The target is a DUF6894 domain-containing protein from the Rhizobium/Agrobacterium group.

Target sequence: MAIYFFHLRDGETFEEDTVGVELEDVDSARTEAIVAAREMLAEQITLGAPIGNPIFEVCEGDHVVIFKLVFRDILHS

Starting nanobody, numbered sequentially along the chain: QVQLVESGGGLVQAEGSLRLSCLVSGDVPSLGIMGWYRQAPGKQREFVARIRGDGDTLYADSVRGRFTISKDNSKKTLYLQMGSLQPEDTAVYYCRLGIAHYYWGQGTQVTVSS

Predicted complex (target, then binder):
């Protein structure tokens, strides 16, 4: 169990996750990131809004990115 | 423990205005992405508006031009200013906080009478 932070970068815009969520391990954090990214992309598409090029920068604890998830890669699997 | 509590709902006549508030309590150093959703009886919950940490906003077409989302980080409060209200705006309004994991309030009832 550890606390994971899912920061969102979209071009020059950076959205800090200041709350975090407790998950069992890194694999659980990766799954959570994929699910969340799919949901966010679906909402943008349904509303006819631009999707940009968002990326999750996922941290365990406060400062070290342990992996990144490029939202557009989910569309091209 | 993060908690969201909506307030400001009530009964208002058509063409009236209301301002909803959502107070965030718990260990939340700064507000991130927040939004408003609503659910009318017998309908699915629908998106109303969202605001990002940098102030970027997005509105559903049905409310664009009538509603304004805003937030005050120092008060940990999200707002929805609703103008030109119509009976079809009648719903329970929910606030949401989060990026990958969401926290929801319990909702506040808005009723618009003709």
């Amino acid at each position: 169990m550890a606390i994971y932070f899912f920061h969102l970068r979209d071009g020059e815009t950076f959205e800090e996750d200041t709350v975090g969520v407790e998950l069992e391990d890194v694999d659980s954090a990766r799954t959570e990131a994929i699910v969340a990214a799919r949901e966010m992309l679906a909402e943008q598409i349904t509303l006819g809004a631009p999707i940009g090029n968002p990326i999750f920068e996922v941290c365990e604890g406060d400062h070290v990115v342990i992996f990144k998830l490029v939202f557009r890669d989910i569309l091209h699997s | 423990q993060v908690q969201l509590v909506e307030s400001g709902g009530g009964l208002v006549q058509a063409e009236g205005s209301l301002r909803l508030s959502c107070l965030v309590s718990g260990d939340v150093p700064s507000l991130g992405i927040m939004g408003w959703y609503r659910q009318a009886p017998g309908k699915q919950r629908e998106f109303v508006a969202r605001i990002r940490g940098d102030g970027d906003t997005l509105y559903a077409d049905s409310v664009r031009g009538r509603f304004t989302i805003s937030k005050d980080n120092s008060k940990k409060t999200l707002y929805l200013q609703m103008g030109s209200l119509q009976p079809e705006d009648t719903a329970v309004y929910y606030c949401r906080l989060g990026i990958a994991h969401y926290y929801w309030g319990q909702g506040t009832q808005v009723t618009v009478s003709s």

All structures and outcomes here come from prediction, not from measurement.

Mutant R50H/Y103T has diminished predicted binding relative to the starting design, which is retained. In the binder's CDR2, R50 hydrogen-bonds to target Q44, and in CDR3, Y103 rests against target V19. Neither shorter replacement holds a lasting contact, and binder V28 also loses V19. Either edit could account for the decline.

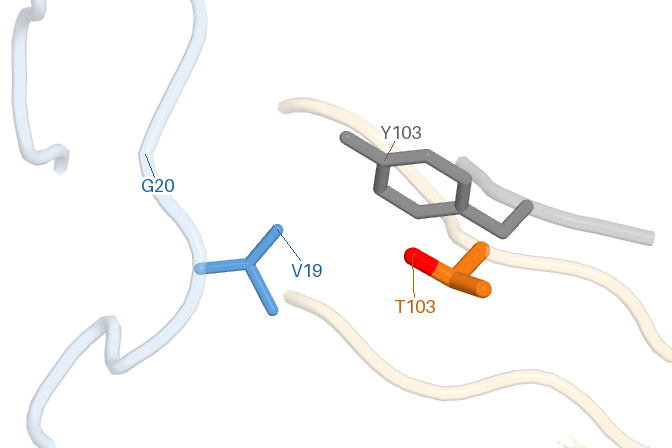
Y103T beside target V19 and G20, with the old side chain gray, the new one orange and target residues blue. Each close-up shows one of several predicted models, with close polar atoms joined by dashes; a bond that most other predictions lack is treated as absent in the text.

Under I33R/H101G, the interface is predicted to become stronger, and both edits are kept. In CDR1, I33 only lies against target E15, whereas arginine keeps that packing and adds a salt bridge, a plausible source of the gain. G101 gives up the histidine's contact with target V21, but binder R96 now pairs with target E39, and binder L97 meets target V19.

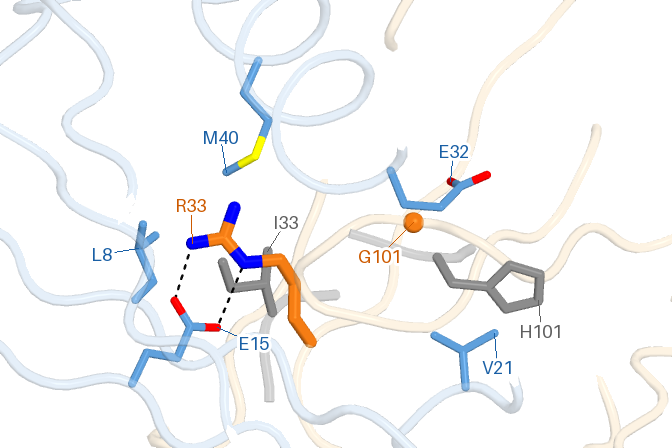
I33R and H101G with target E15, V21, E32 and M40.

R33L/I99V is flagged as probably far looser than the best design so far. Leucine cannot form the salt bridge and only grazes target E15. In CDR3, the smaller V99 keeps target F56 but loses E15 and D17. Both edits thus withdraw from the same glutamate, which may explain the size of the loss.

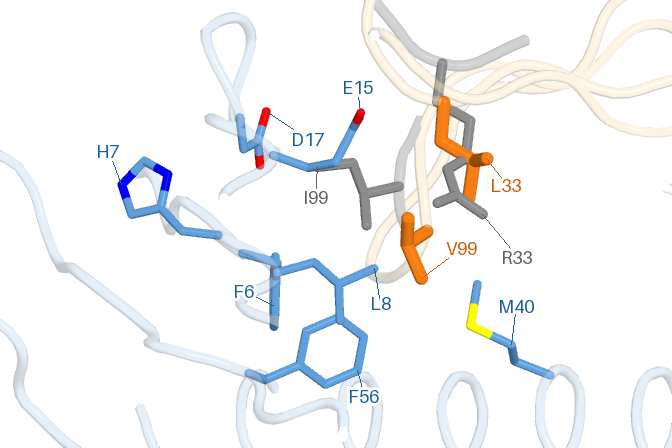
R33L and I99V with target E15, D17 and F56.

The takeaway for I99V/Y103R is that predicted binding deteriorates. V99 exchanges target E15 and D17 for L8 and M40 while keeping F56. R103 preserves the hydrogen bond to the backbone of target G20 but lacks the tyrosine's packing against V19 and V21, suggesting that the ring contributes something beyond that bond.

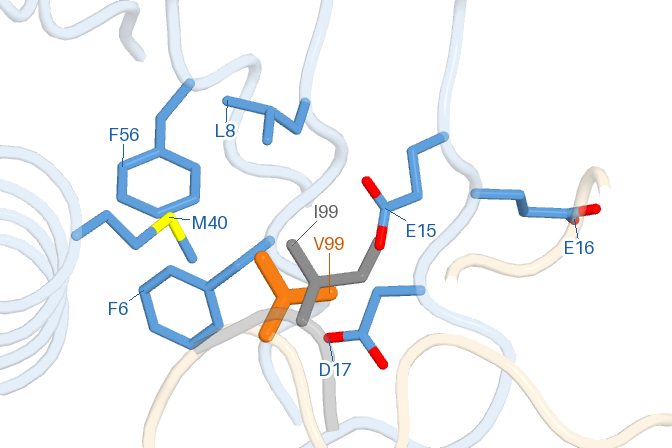
I99V among target L8, E15, D17, M40 and F56.

With R33S/L58E/A100S/Y102H in place, the target is predicted to be engaged far worse than by the best design so far. S33 hydrogen-bonds to target E15 but cannot balance its charge, and E58 in CDR2 loses the leucine's packing against target L47. S100 still meets target F6. New bonds from binder H102 to target E32, and from binder R50 to target E43 and Q44, apparently fail to compensate.

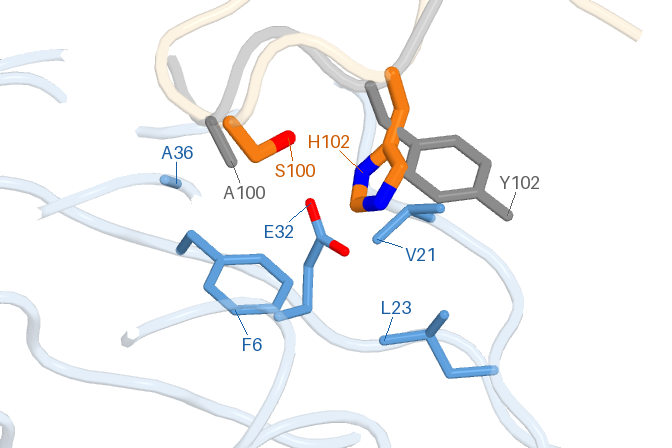
A100S and Y102H near target F6, V21 and E32.

For L31S/I99W, predicted binding is much lower. Binder position 31 has no persistent contact before or after. Tryptophan adds target F6, L8 and M40 to the isoleucine's contacts, but binder R33 shifts its salt bridge from target E15 to E43. The bulky ring may gain its extra packing by disturbing its neighbors.

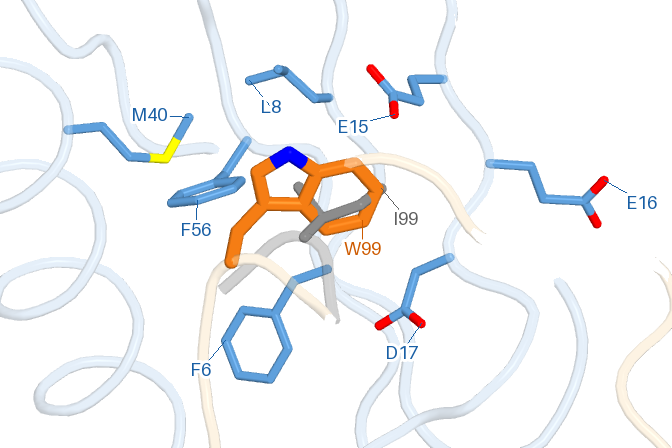
I99W among target F6, L8, E15, M40 and F56.

Mutant R52T/G53L shows enhanced binding in the model and becomes the best design so far. Both edits lie in CDR2. T52 touches target E15 as the arginine did, while L53 turns a glancing contact into a backbone hydrogen bond to E15 and packing against target E15, E16 and T18. Leucine plausibly suits this polar stretch because even these residues offer carbon surfaces to cover.

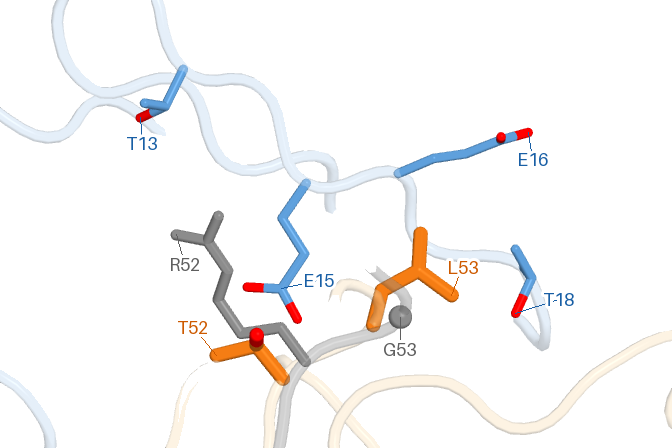
R52T and G53L beside target E15, E16 and T18.

Under Y59L/G101R, the interface is expected to become much weaker. Binder position 59 loses only a faint contact with target L47. R101 gains packing against target V21 and a salt bridge to E32, but binder R96 and Y102 both release target E39, and binder Y103 loses its bond to target G20. The new ion pair seems to come at the expense of the rest of CDR3.

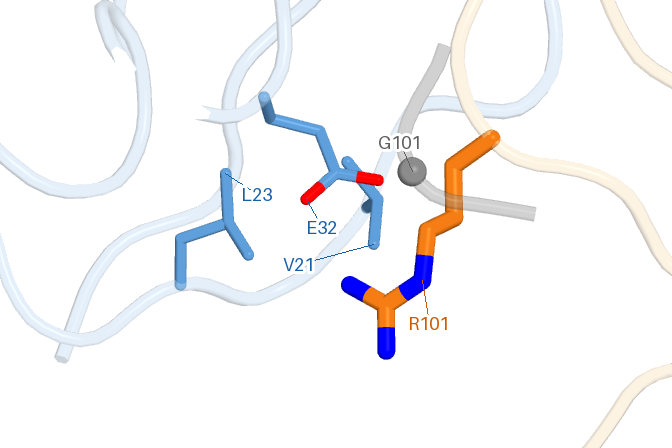
G101R near target V21, L23 and E32.

R33S/L53G/L58R/I99P registers in the model as far looser than the best design so far. The edits remove side chains that contact target E15, E16, L47 and F56, and proline restricts the CDR3 backbone. No reliable bound arrangement emerges, so the loss cannot be traced to particular contacts.

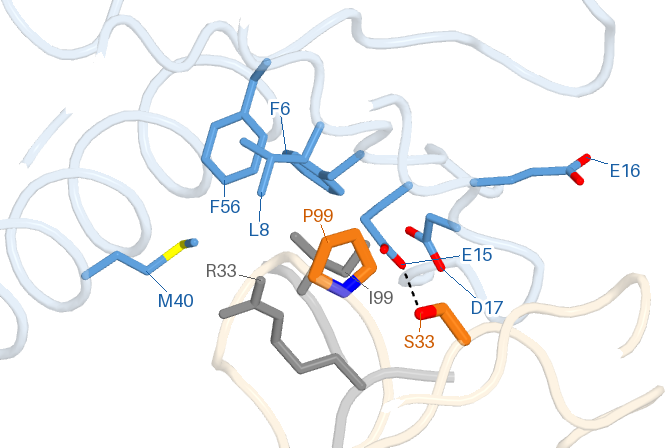
R33S and I99P with target E15, D17, M40 and F56.

The verdict on G32D/R33E/L97V/Y102W is that predicted binding deteriorates sharply. Previously, binder R33, L97 and Y102 engage target E15, V19 and E39, respectively. The mutant cannot be placed with confidence, although repulsion is a reasonable suspicion when two acids enter CDR1 opposite an acidic surface.

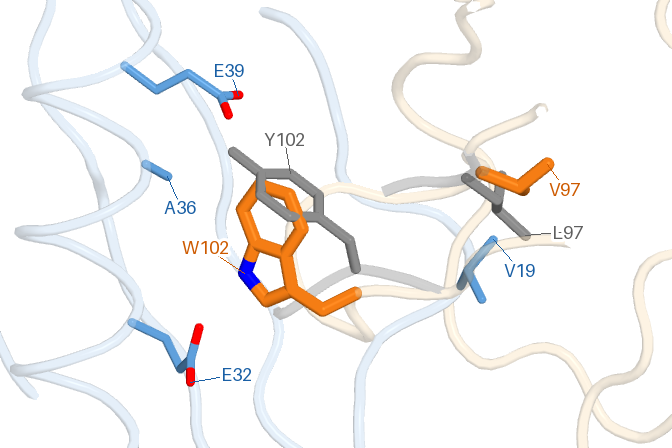
L97V and Y102W, laid onto the earlier design's pose, near target V19 and E39.

With V28I/L58T/I99V/Y102Q in place, the target is engaged better in the model, and all four edits carry forward. I28 settles against target V19, while T58 largely releases target L47. Q102 trades the tyrosine's bond to target E39 for hydrogen bonds to D17 and the G20 backbone, plus packing against V21. Binder R50 also engages target E43 and Q44. V99, previously part of two losing mutants, now contacts target F6, L8, E15 and D17, so its fit appears to depend on the accompanying edits.

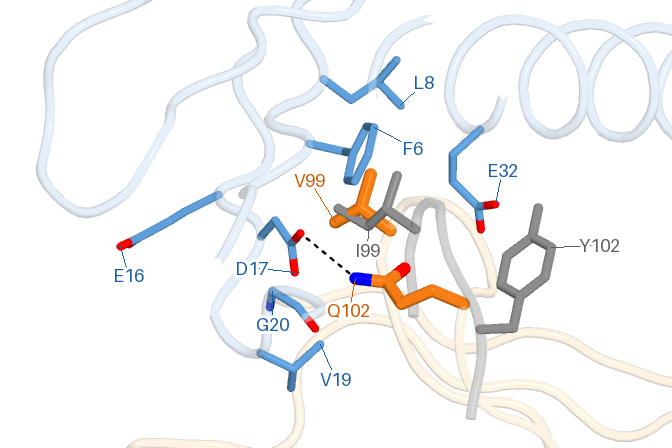
I99V and Y102Q with target F6, L8, D17 and G20.

For L31D/G32S/L53K/R96H, computed binding is far lower. Binder L31 and G32 only skim the target, but the other edits remove the leucine covering target E15 and E16 and the arginine paired with target E39. Lysine might seem suited to these acids, yet the mutant has no dependable pose in which to judge it.

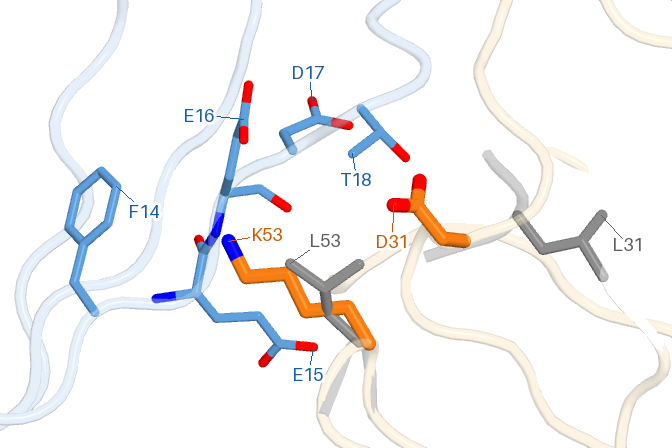
L31D and L53K, laid onto the earlier design's pose, near target E15, E16 and T18.

Mutant R33Y/R96S has greatly diminished predicted binding. Y33 still lies against target E15 but carries no charge, and S96 no longer reaches target E39. Two salt bridges disappear together, along with some packing by binder L53 and V99, consistent with a need for positive charge opposite these glutamates.

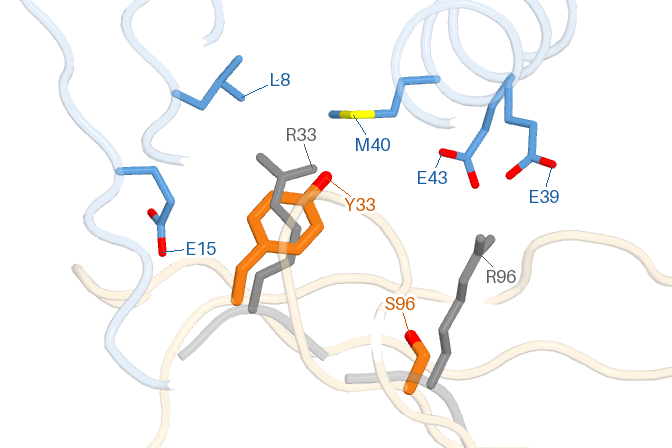
R33Y and R96S with target E15 and E39.

Under R50Y/T58V, the modelled interface becomes weaker. Binder position 58 merely brushes target L47 with either side chain. Y50 loses both the arginine's salt bridge to target E43 and its hydrogen bond to Q44, making it the likelier cause.

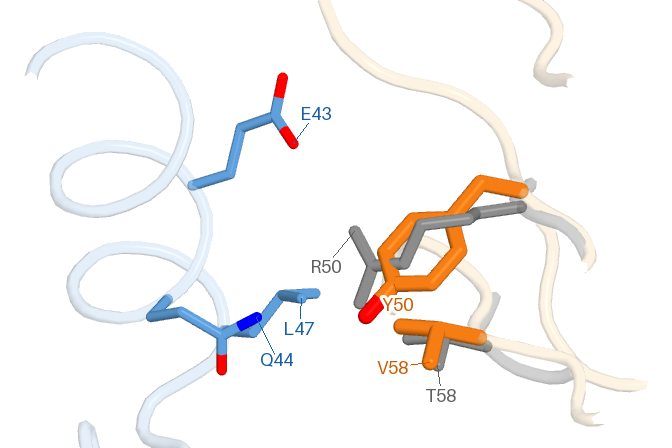
R50Y and T58V beside target E43, Q44 and L47.

S30T/L53F/Y59K/Y103W is predicted to be far looser than the best design so far. Contacts at binder positions 30 and 59 are unchanged. F53 keeps the backbone bond to target E15 but stops packing against E15 and E16. W103 retains most of the tyrosine's contacts but loses packing on target G20, whose bond to binder Q102 also breaks. The larger rings may fit these surfaces poorly.

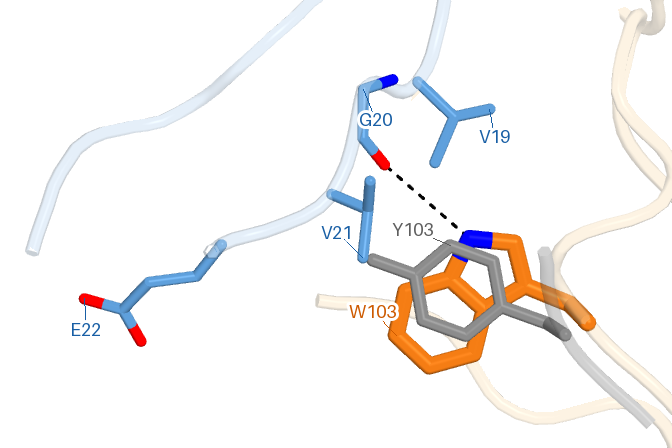
Y103W beside target V19, G20 and V21.

The upshot of R96K/Q102M is that computed binding deteriorates greatly. K96 conserves the charge yet loses target E39, perhaps lacking arginine's reach and forked tip. M102 packs against target V21 and E32 but cannot reproduce the glutamine's hydrogen bonds to D17 and G20.

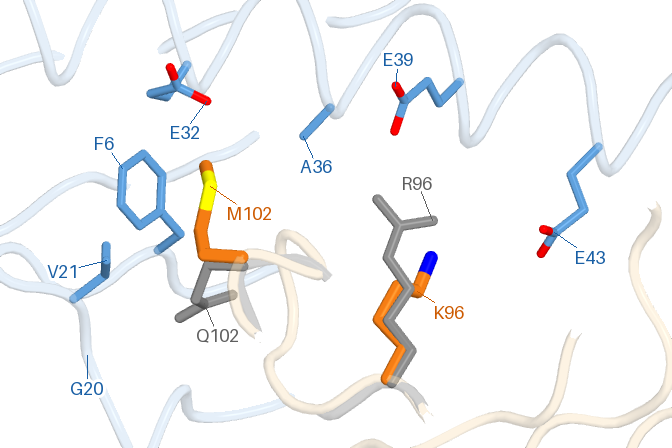
R96K and Q102M with target G20, V21, E32 and E39.

With L53G/Y103Q in place, predicted engagement is far worse than for the best design so far. G53 scarcely reaches target E15. Q103 keeps only a trace of contact with target V19, where tyrosine covers V19 through V21. Binder I28 and Q102 also lose contacts there, suggesting that the ring helps organize its neighbors.

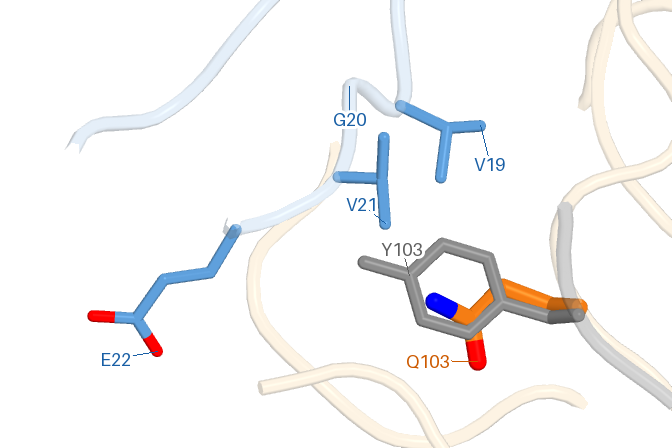
Y103Q beside target V19, G20 and V21.

For T52K/Q102E, expected binding is much lower. K52 packs against target E15 without forming a salt bridge. E102 is close to glutamine in shape but lacks its hydrogen-bond donor. It loses target D17, G20 and V21 and sits near the like charge of E39. Neighboring CDR3 contacts shift toward target E32 and F56, possibly in response.

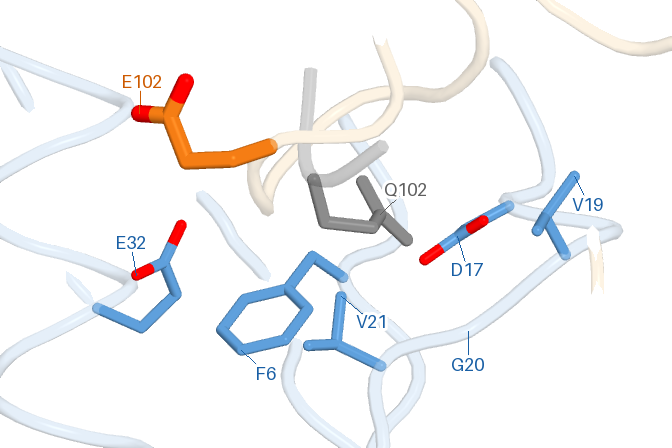
Q102E near target D17, G20, V21 and E32.

The best design overall carries V28I, I33R, R52T, G53L, L58T, I99V, H101G and Y102Q. It is predicted to bind far better than the starting nanobody, with a confidently modelled interface.

Final sequence: QVQLVESGGGLVQAEGSLRLSCLVSGDIPSLGRMGWYRQAPGKQREFVARITLDGDTTYADSVRGRFTISKDNSKKTLYLQMGSLQPEDTAVYYCRLGVAGQYWGQGTQVTVSS

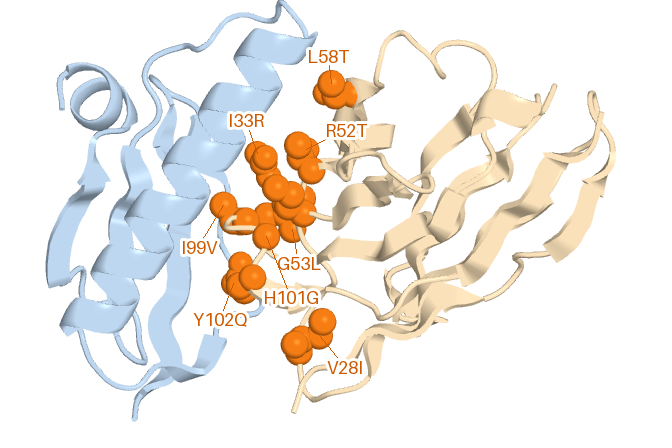
The final complex, with the target pale blue, the binder pale orange and side chains that differ from the start as orange spheres.

The predictions favor arginines at binder positions 33, 50 and 96, facing target E15, E43 and E39, respectively. They also favor moderately sized aliphatic side chains: leucine at 53 over target E15 and E16, and valine or isoleucine at 99, depending on context, near target F6, L8 and F56. Along target D17 to V21, the preferred binder residues are Q102 as a hydrogen-bond donor and Y103 as a ring that both packs and bonds, supported by I28 and L97 on target V19.

Because every mutant combines edits, these preferences are inferences. They argue against adding acids opposite this acidic surface, replacing the paired arginines even with lysine, and putting large rings at binder positions 53 or 99. Extra positive charge appears useful only where it finds a partner while leaving the main surrounding interactions in place.